Researcher: The target is a DNA-binding protein from Bacillaceae.

Target sequence: MELYKNMEFEMKSSFMPNLTNSERLKILEVTQGSIVIKMDNSNYRGVFPRDSFQYWIKKGSLVYIDDHKEKTS

Starting nanobody sequence: QVQLQESGGGLVQPGGSLRLSCAASGFTFSSNAMNWVRQAPEKGLEWVSAIGSNGSTTYYKDSVKGRFTVSRDNAKNTLYLQMNSLKPEDAAQYYCAKYIEEGGLVYLYRGQGTQVTVSS

Predicted starting complex, target first:
Amino acid sequence: MELYKNMEFEMKSSFMPNLTNSERLKILEVTQGSIVIKMDNSNYRGVFPRDSFQYWIKKGSLVYIDDHKEKTS
Amino acid sequence: QVQLQESGGGLVQPGGSLRLSCAASGFTFSSNAMNWVRQAPEKGLEWVSAIGSNGSTTYYKDSVKGRFTVSRDNAKNTLYLQMNSLKPEDAAQYYCAKYIEEGGLVYLYRGQGTQVTVSS
Repeated sequence: MELYKNMEFEMKSSFMPNLTNSERLKILEVTQGSIVIKMDNSNYRGVFPRDSFQYWIKKGSLVYIDDHKEKTS
Repeated sequence: QVQLQESGGGLVQPGGSLRLSCAASGFTFSSNAMNWVRQAPEKGLEWVSAIGSNGSTTYYKDSVKGRFTVSRDNAKNTLYLQMNSLKPEDAAQYYCAKYIEEGGLVYLYRGQGTQVTVSS
């Protein structure tokens, strides 16, 4: 999936890099090798390898929230 | 302090095998997921594999799935990557890595790496 600034994702429990127990992230920057994100509920940021981020999306550990809030709970 | 020391790299022919090791210290190894990443010259960092804290859940990038096997020995605080059927495109500096948090930033901390060279 193509990744852009300001996309938001829900972080499922299987998303291993979630050290802060946040529920959502927002993409701040996309580079050739990295994705920079902001986590909700804090001022925490994260930097992840771009291809690992794509992998977690494919596995369903990161779930894209289309410009509207996700309707599942 | 988190310390990660990779070893086991070397020169191998296409189709050959190598086993990488990573000695970990300065944190509770058995409570942490671990990763392998690699970097070839003039390329960005590429994620290769991950393994859950107890070793039961493993993940691989598509291009290495079926050829590479990640494992861990929590009693020895050691992470492994068995690499079979090596191809020239696998040549890179390989890093053992874990996510850490410092000052509100979560990022992938890695060791110094070990070089894998694949040549005919």

Modeller: All structures and outcomes here are computed rather than measured, with each effect judged at the predicted binding interface.

Researcher: With residues numbered sequentially along each chain, what does V106L do in the binder's CDR3?

Modeller: Computed binding goes down sharply. V106 sits against the target's L19, M39 and F48, and its backbone hydrogen-bonds to that of R45 and V47. The leucine candidate has no reliable predicted pose, so contacts cannot explain the drop. The starting design stays.

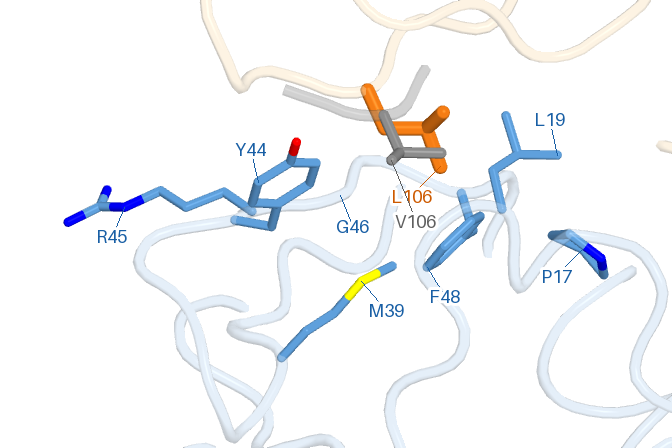
V106L laid onto the earlier design's pose, with the old side chain gray, the new one orange and target residues including L19, M39 and F48 blue. In every panel, a dashed line is a polar contact in that particular model; the text follows the consensus of the predictions, so the two can differ.

Researcher: What about E101L, in the same loop?

Modeller: The modelled interface improves. Glutamate lies against the target's Y44, and leucine keeps that contact while also reaching T20. A nonpolar side chain probably suits the aromatic ring and the threonine methyl better than a carboxylate, which is costly to shield from water. E101L is carried forward.

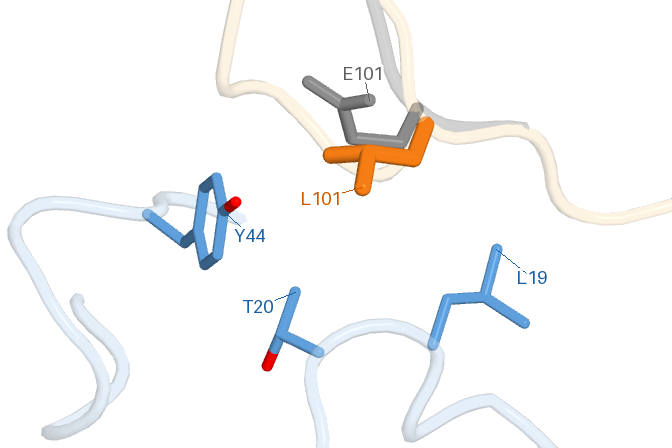
E101L beside the target's L19, T20 and Y44.

Researcher: How does L105F in CDR3 fare on that background?

Modeller: It lowers computed binding. Leucine rests on R45 and G46 of a target strand, whereas phenylalanine touches only R45. The rigid ring may be less able to settle against the backbone at a glycine. Leucine stays.

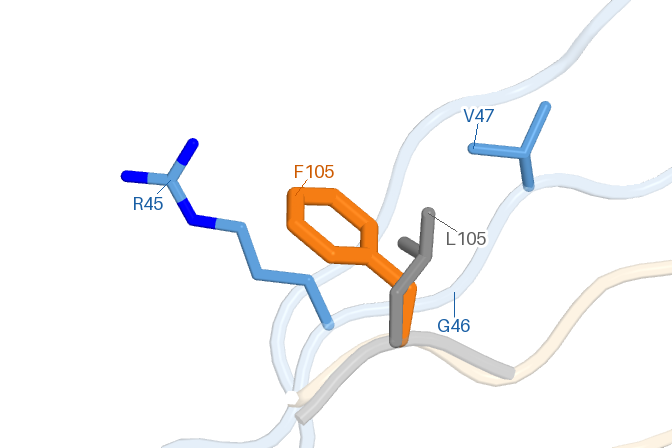
L105F with the target's R45, G46 and V47.

Researcher: And Y59W, in CDR2?

Modeller: The modelled interface deteriorates. The binder's Y59 spans the target's loop residue M16 and helix residues Y55 and W56. Tryptophan keeps only M16, which suggests that the larger ring fits poorly against the helix aromatics. The edit is dropped.

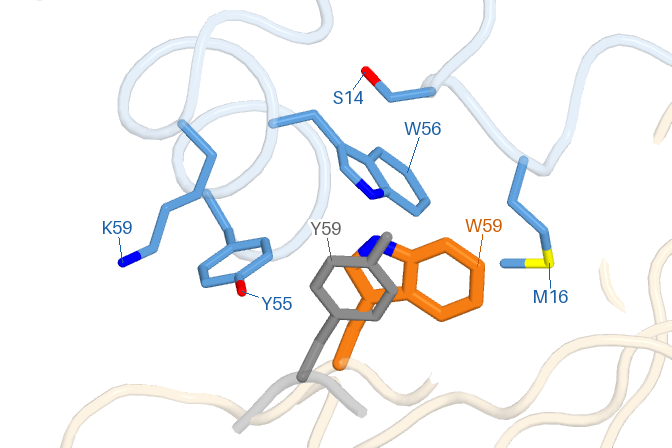
Y59W near the target's M16, Y55 and W56.

Researcher: What happens with A33F in CDR1?

Modeller: Computed binding goes up. Alanine reaches only the target's M16, while phenylalanine covers P17 as well. Aromatic rings often stack well on proline, and that may outweigh the binder's Y59 losing touch with M16. The best design so far is now A33F/E101L.

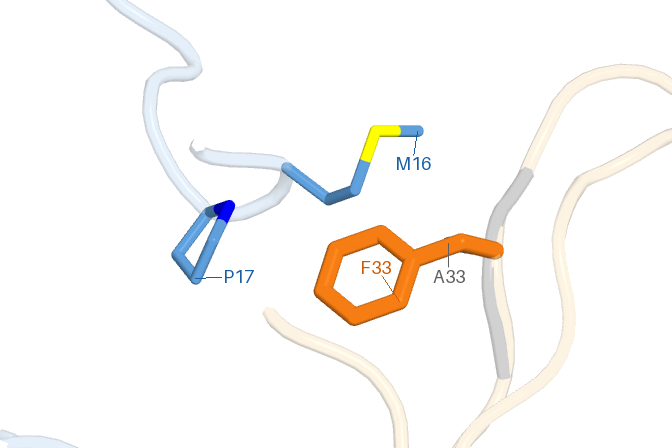
A33F alongside the target's M16 and P17.

Researcher: Back in CDR3, what comes of L108I?

Modeller: The modelled interface deteriorates badly. Both isomers contact the target's P49, and the binder's V106 even regains a contact with F48 that is absent from the best design so far. The contacts do not account for the loss, though branching nearer the backbone may strain the loop. L108 is retained.

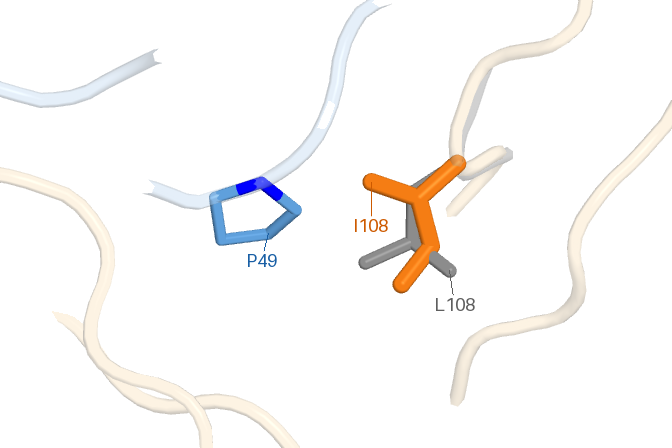
L108I next to the target's P49.

Researcher: What does V106F do in that loop?

Modeller: Computed binding falls steeply. Valine here touches the target's L19 and M39. Phenylalanine adds P17, G46 and F48 and preserves the backbone hydrogen bonds, but the binder's L105 loses G46. The ring may crowd the site, so touching more residues need not mean fitting better. The edit is left out.

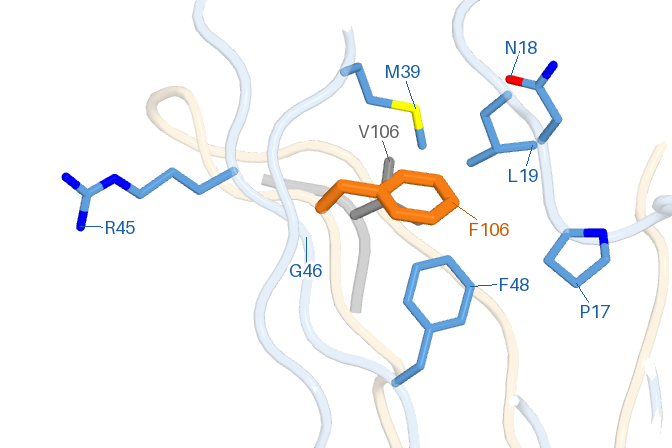
V106F among the target's P17, L19, M39, G46 and F48.

Researcher: How about L101H, also in CDR3?

Modeller: It brings a large drop in computed binding. Leucine lies against the target's T20 and Y44, but the histidine candidate cannot be placed with confidence, leaving its contacts unknown. Together with the glutamate result, this suggests a preference for a nonpolar side chain. L101 stays.

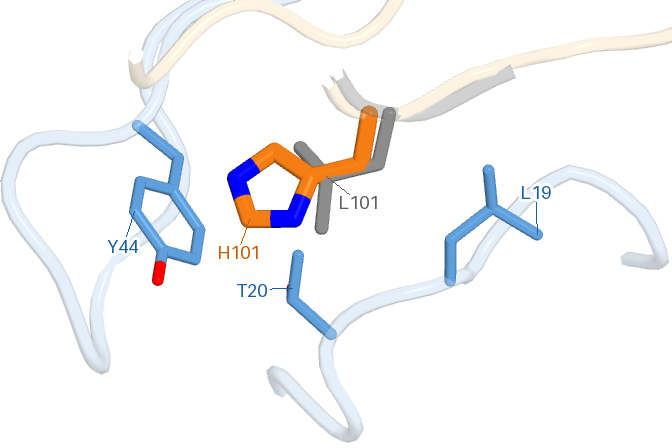
L101H with the target's L19, T20 and Y44.

Researcher: And L105D, further along the loop?

Modeller: Computed binding goes far down. Leucine covers the target's R45 and G46. Aspartate could in principle pair with the arginine, but no dependable pose emerges to show that. Since phenylalanine also loses here, both nonpolar character and shape seem to matter. Leucine is kept.

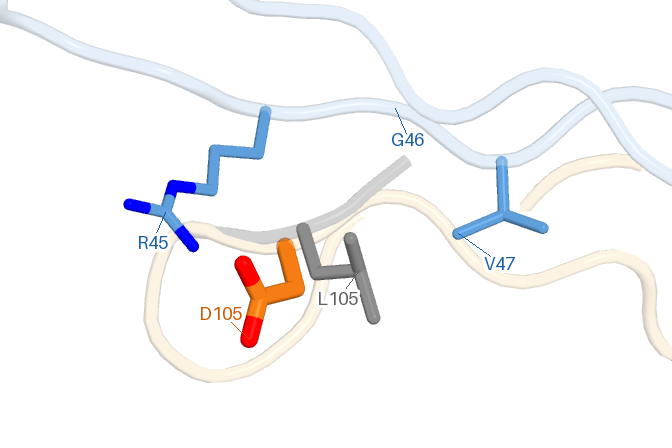
L105D laid onto the earlier design's pose, beside the target's R45, G46 and V47.

Researcher: What is the effect of Y59D in CDR2?

Modeller: The modelled interface deteriorates. Tyrosine leans on the target's Y55 and W56. Aspartate keeps Y55 and forms a salt bridge with the target's K59, but gives up W56. Tryptophan loses W56 too, so that aromatic contact may be worth more than the new charge pair. Tyrosine remains.

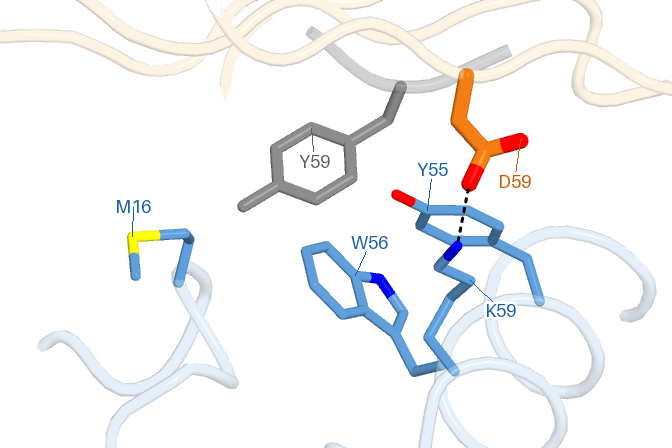
Y59D near the target's Y55, W56 and K59.

Researcher: How does the candidate with G104W in CDR3 do?

Modeller: Its computed binding goes down. Glycine makes a backbone hydrogen bond to the backbone of the target's R45, and tryptophan keeps it without adding a contact. The loop may be paying to accommodate a bulky ring that gives nothing back. G104 stays.

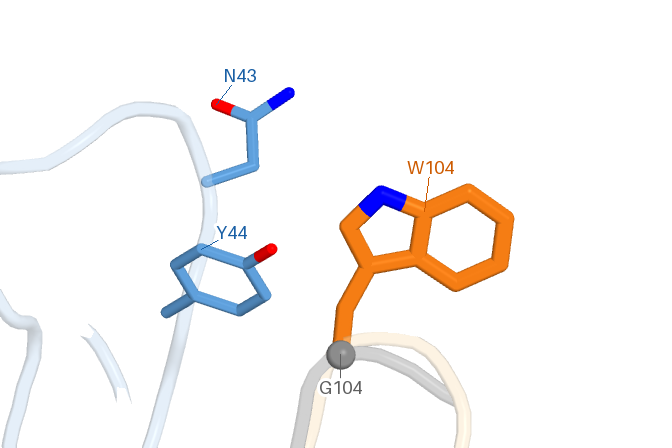
G104W beside the target's N43 and Y44.

Researcher: What about Y99F, near the start of CDR3?

Modeller: The modelled interface deteriorates markedly. Either ring contacts the target's P17 and F48. Elsewhere, the binder's V106 picks up F48, and its K65 comes close to the target's K59, a possible repulsion. The missing hydroxyl may matter, but the contacts at position 99 do not show why. The edit is not kept.

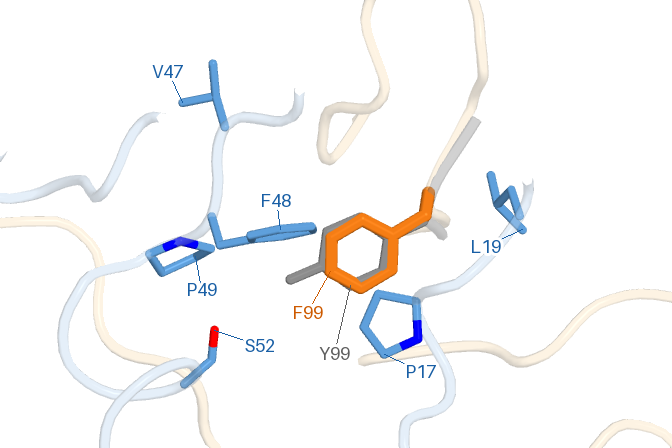
Y99F with the target's P17, L19, F48 and P49.

Researcher: What does the CDR3 edit V106L do on the A33F/E101L background?

Modeller: Computed binding goes up substantially. Leucine keeps the target's L19 and the backbone bonds to R45 and V47, trading M39 for F48, while the binder's Y99 gains L19. Slightly more reach may fill this hydrophobic patch more snugly.

The same edit is strongly unfavorable in the starting design, so its effect appears to depend on A33F, E101L or both, and these candidates cannot tell which. A33F/E101L/V106L becomes the best design so far.

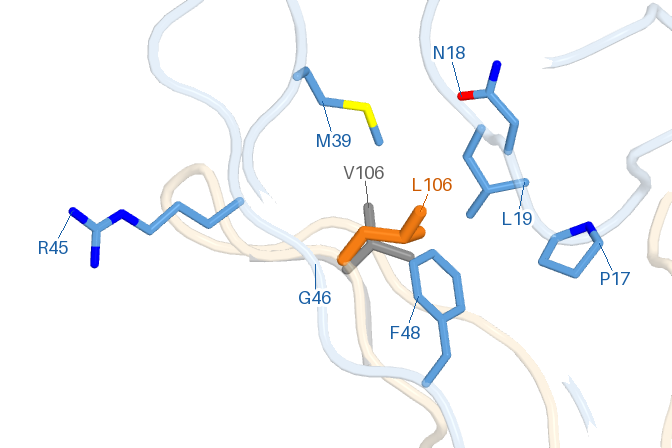
V106L among the target's L19, M39, R45 and F48.

Researcher: And L106I at that same position?

Modeller: The modelled interface deteriorates. Isoleucine retains the target's L19 and F48, holds the backbone bonds and adds M39, so no lost contact explains it. Like valine, it branches close to the backbone, which may suit this background less well. Leucine stays.

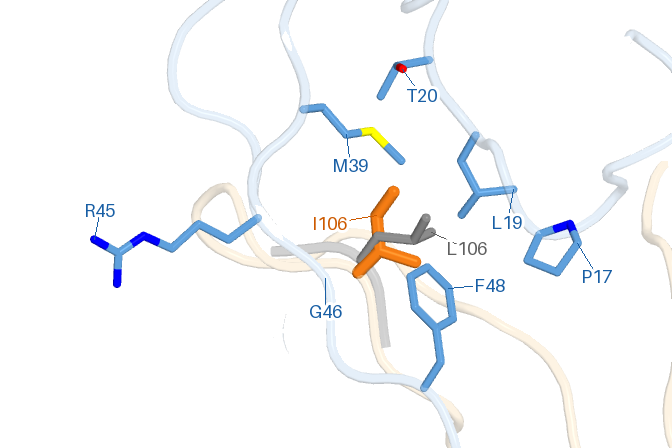
L106I with the target's L19, M39 and F48.

Researcher: What happens next door, with Y107S?

Modeller: Computed binding is essentially unchanged. Tyrosine and serine both only graze the target's V47, so the ring probably contributes little to the interface. With no gain from the edit, Y107 remains.

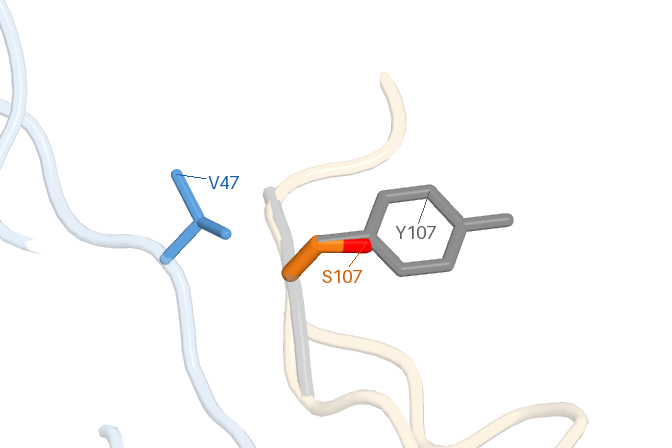
Y107S near the target's V47.

Researcher: How does G104Y in CDR3 compare?

Modeller: Computed binding holds about level. Tyrosine keeps glycine's backbone bond to the target's R45 and adds contacts with N43 and Y44. The binder's L101 gains L19, while its L105 loses G46. Unlike tryptophan, this ring finds partners, perhaps just enough to offset its bulk. Glycine is retained.

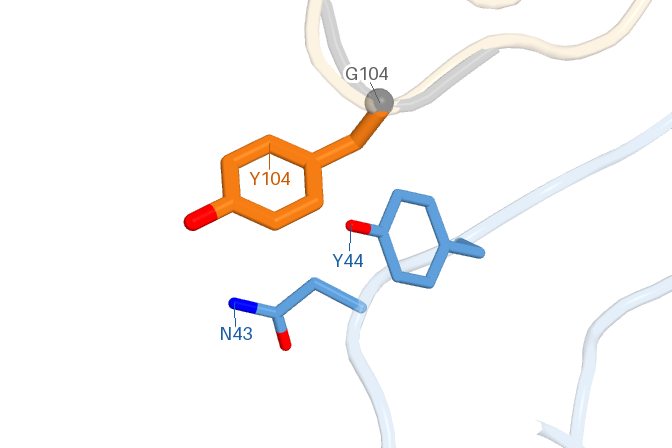
G104Y alongside the target's N43 and Y44.

Researcher: And Y99R, in the same loop?

Modeller: It sends computed binding sharply down. Tyrosine nestles against the target's P17, L19 and F48, whereas the arginine candidate's placement is too uncertain to interpret. A flexible, charged side chain plausibly suits that nonpolar patch poorly, although phenylalanine shows that a nonpolar ring alone is not enough. Y99 stays.

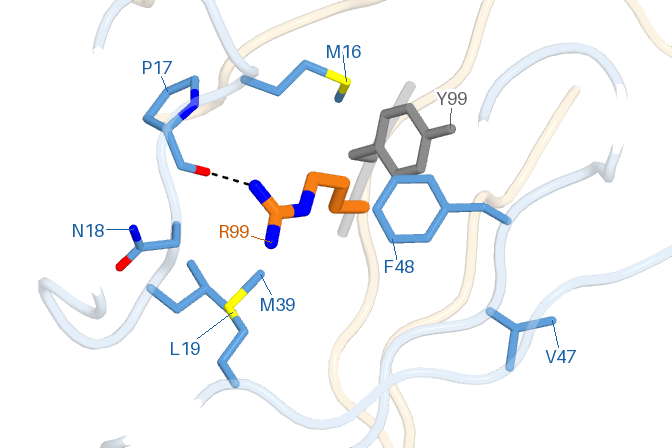
Y99R among the target's P17, L19 and F48.

Researcher: Which design comes out best overall?

Modeller: A33F/E101L/V106L, which has a confidently predicted interface and computed binding far above that of the start.

Final sequence: QVQLQESGGGLVQPGGSLRLSCAASGFTFSSNFMNWVRQAPEKGLEWVSAIGSNGSTTYYKDSVKGRFTVSRDNAKNTLYLQMNSLKPEDAAQYYCAKYILEGGLLYLYRGQGTQVTVSS

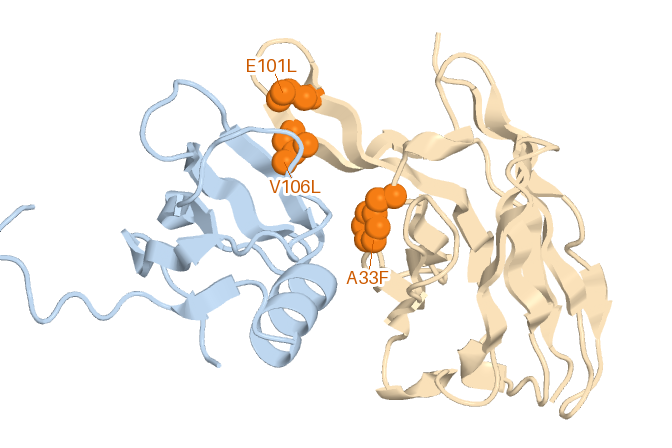
The whole final complex, with the target pale blue, the binder pale orange and the side chains of A33F/E101L/V106L as orange spheres.

Researcher: What does this target want from a binder?

Modeller: The predictions favor a CDR3 that pairs its backbone with the target strand at R45 and V47, through binder positions 104 and 106, and surrounds those bonds with well-fitted nonpolar side chains. Leucine is the preferred residue among those tried at 101 against the target's Y44, at 105 over R45 and G46, and at 108 on P49. It is also preferred at 106, against L19 and F48, when the binder has F33 and L101.

Particular aromatics are favored around that core: the binder's F33 against M16, P17 and, in the final model, W56; its Y59 against Y55 and W56; and its Y99 against P17, L19 and F48. In the framework, W47 hydrogen-bonds through its backbone to the target's D51 and rests on S52 and Y55, while D62 forms a salt bridge with K58. The binder's E46 sits near the like-charged D51. No candidate tests these framework positions.

The predictions disfavor the charged or polar replacements tried at binder positions 59, 99, 101 and 105, as well as tryptophan at 59 or 104 and phenylalanine at 105 or 106. Serine at 107 and tyrosine at 104 are tolerated without gain. Elsewhere even close substitutes are best avoided, since isoleucine at 106 or 108 and phenylalanine at 99 all lower computed binding.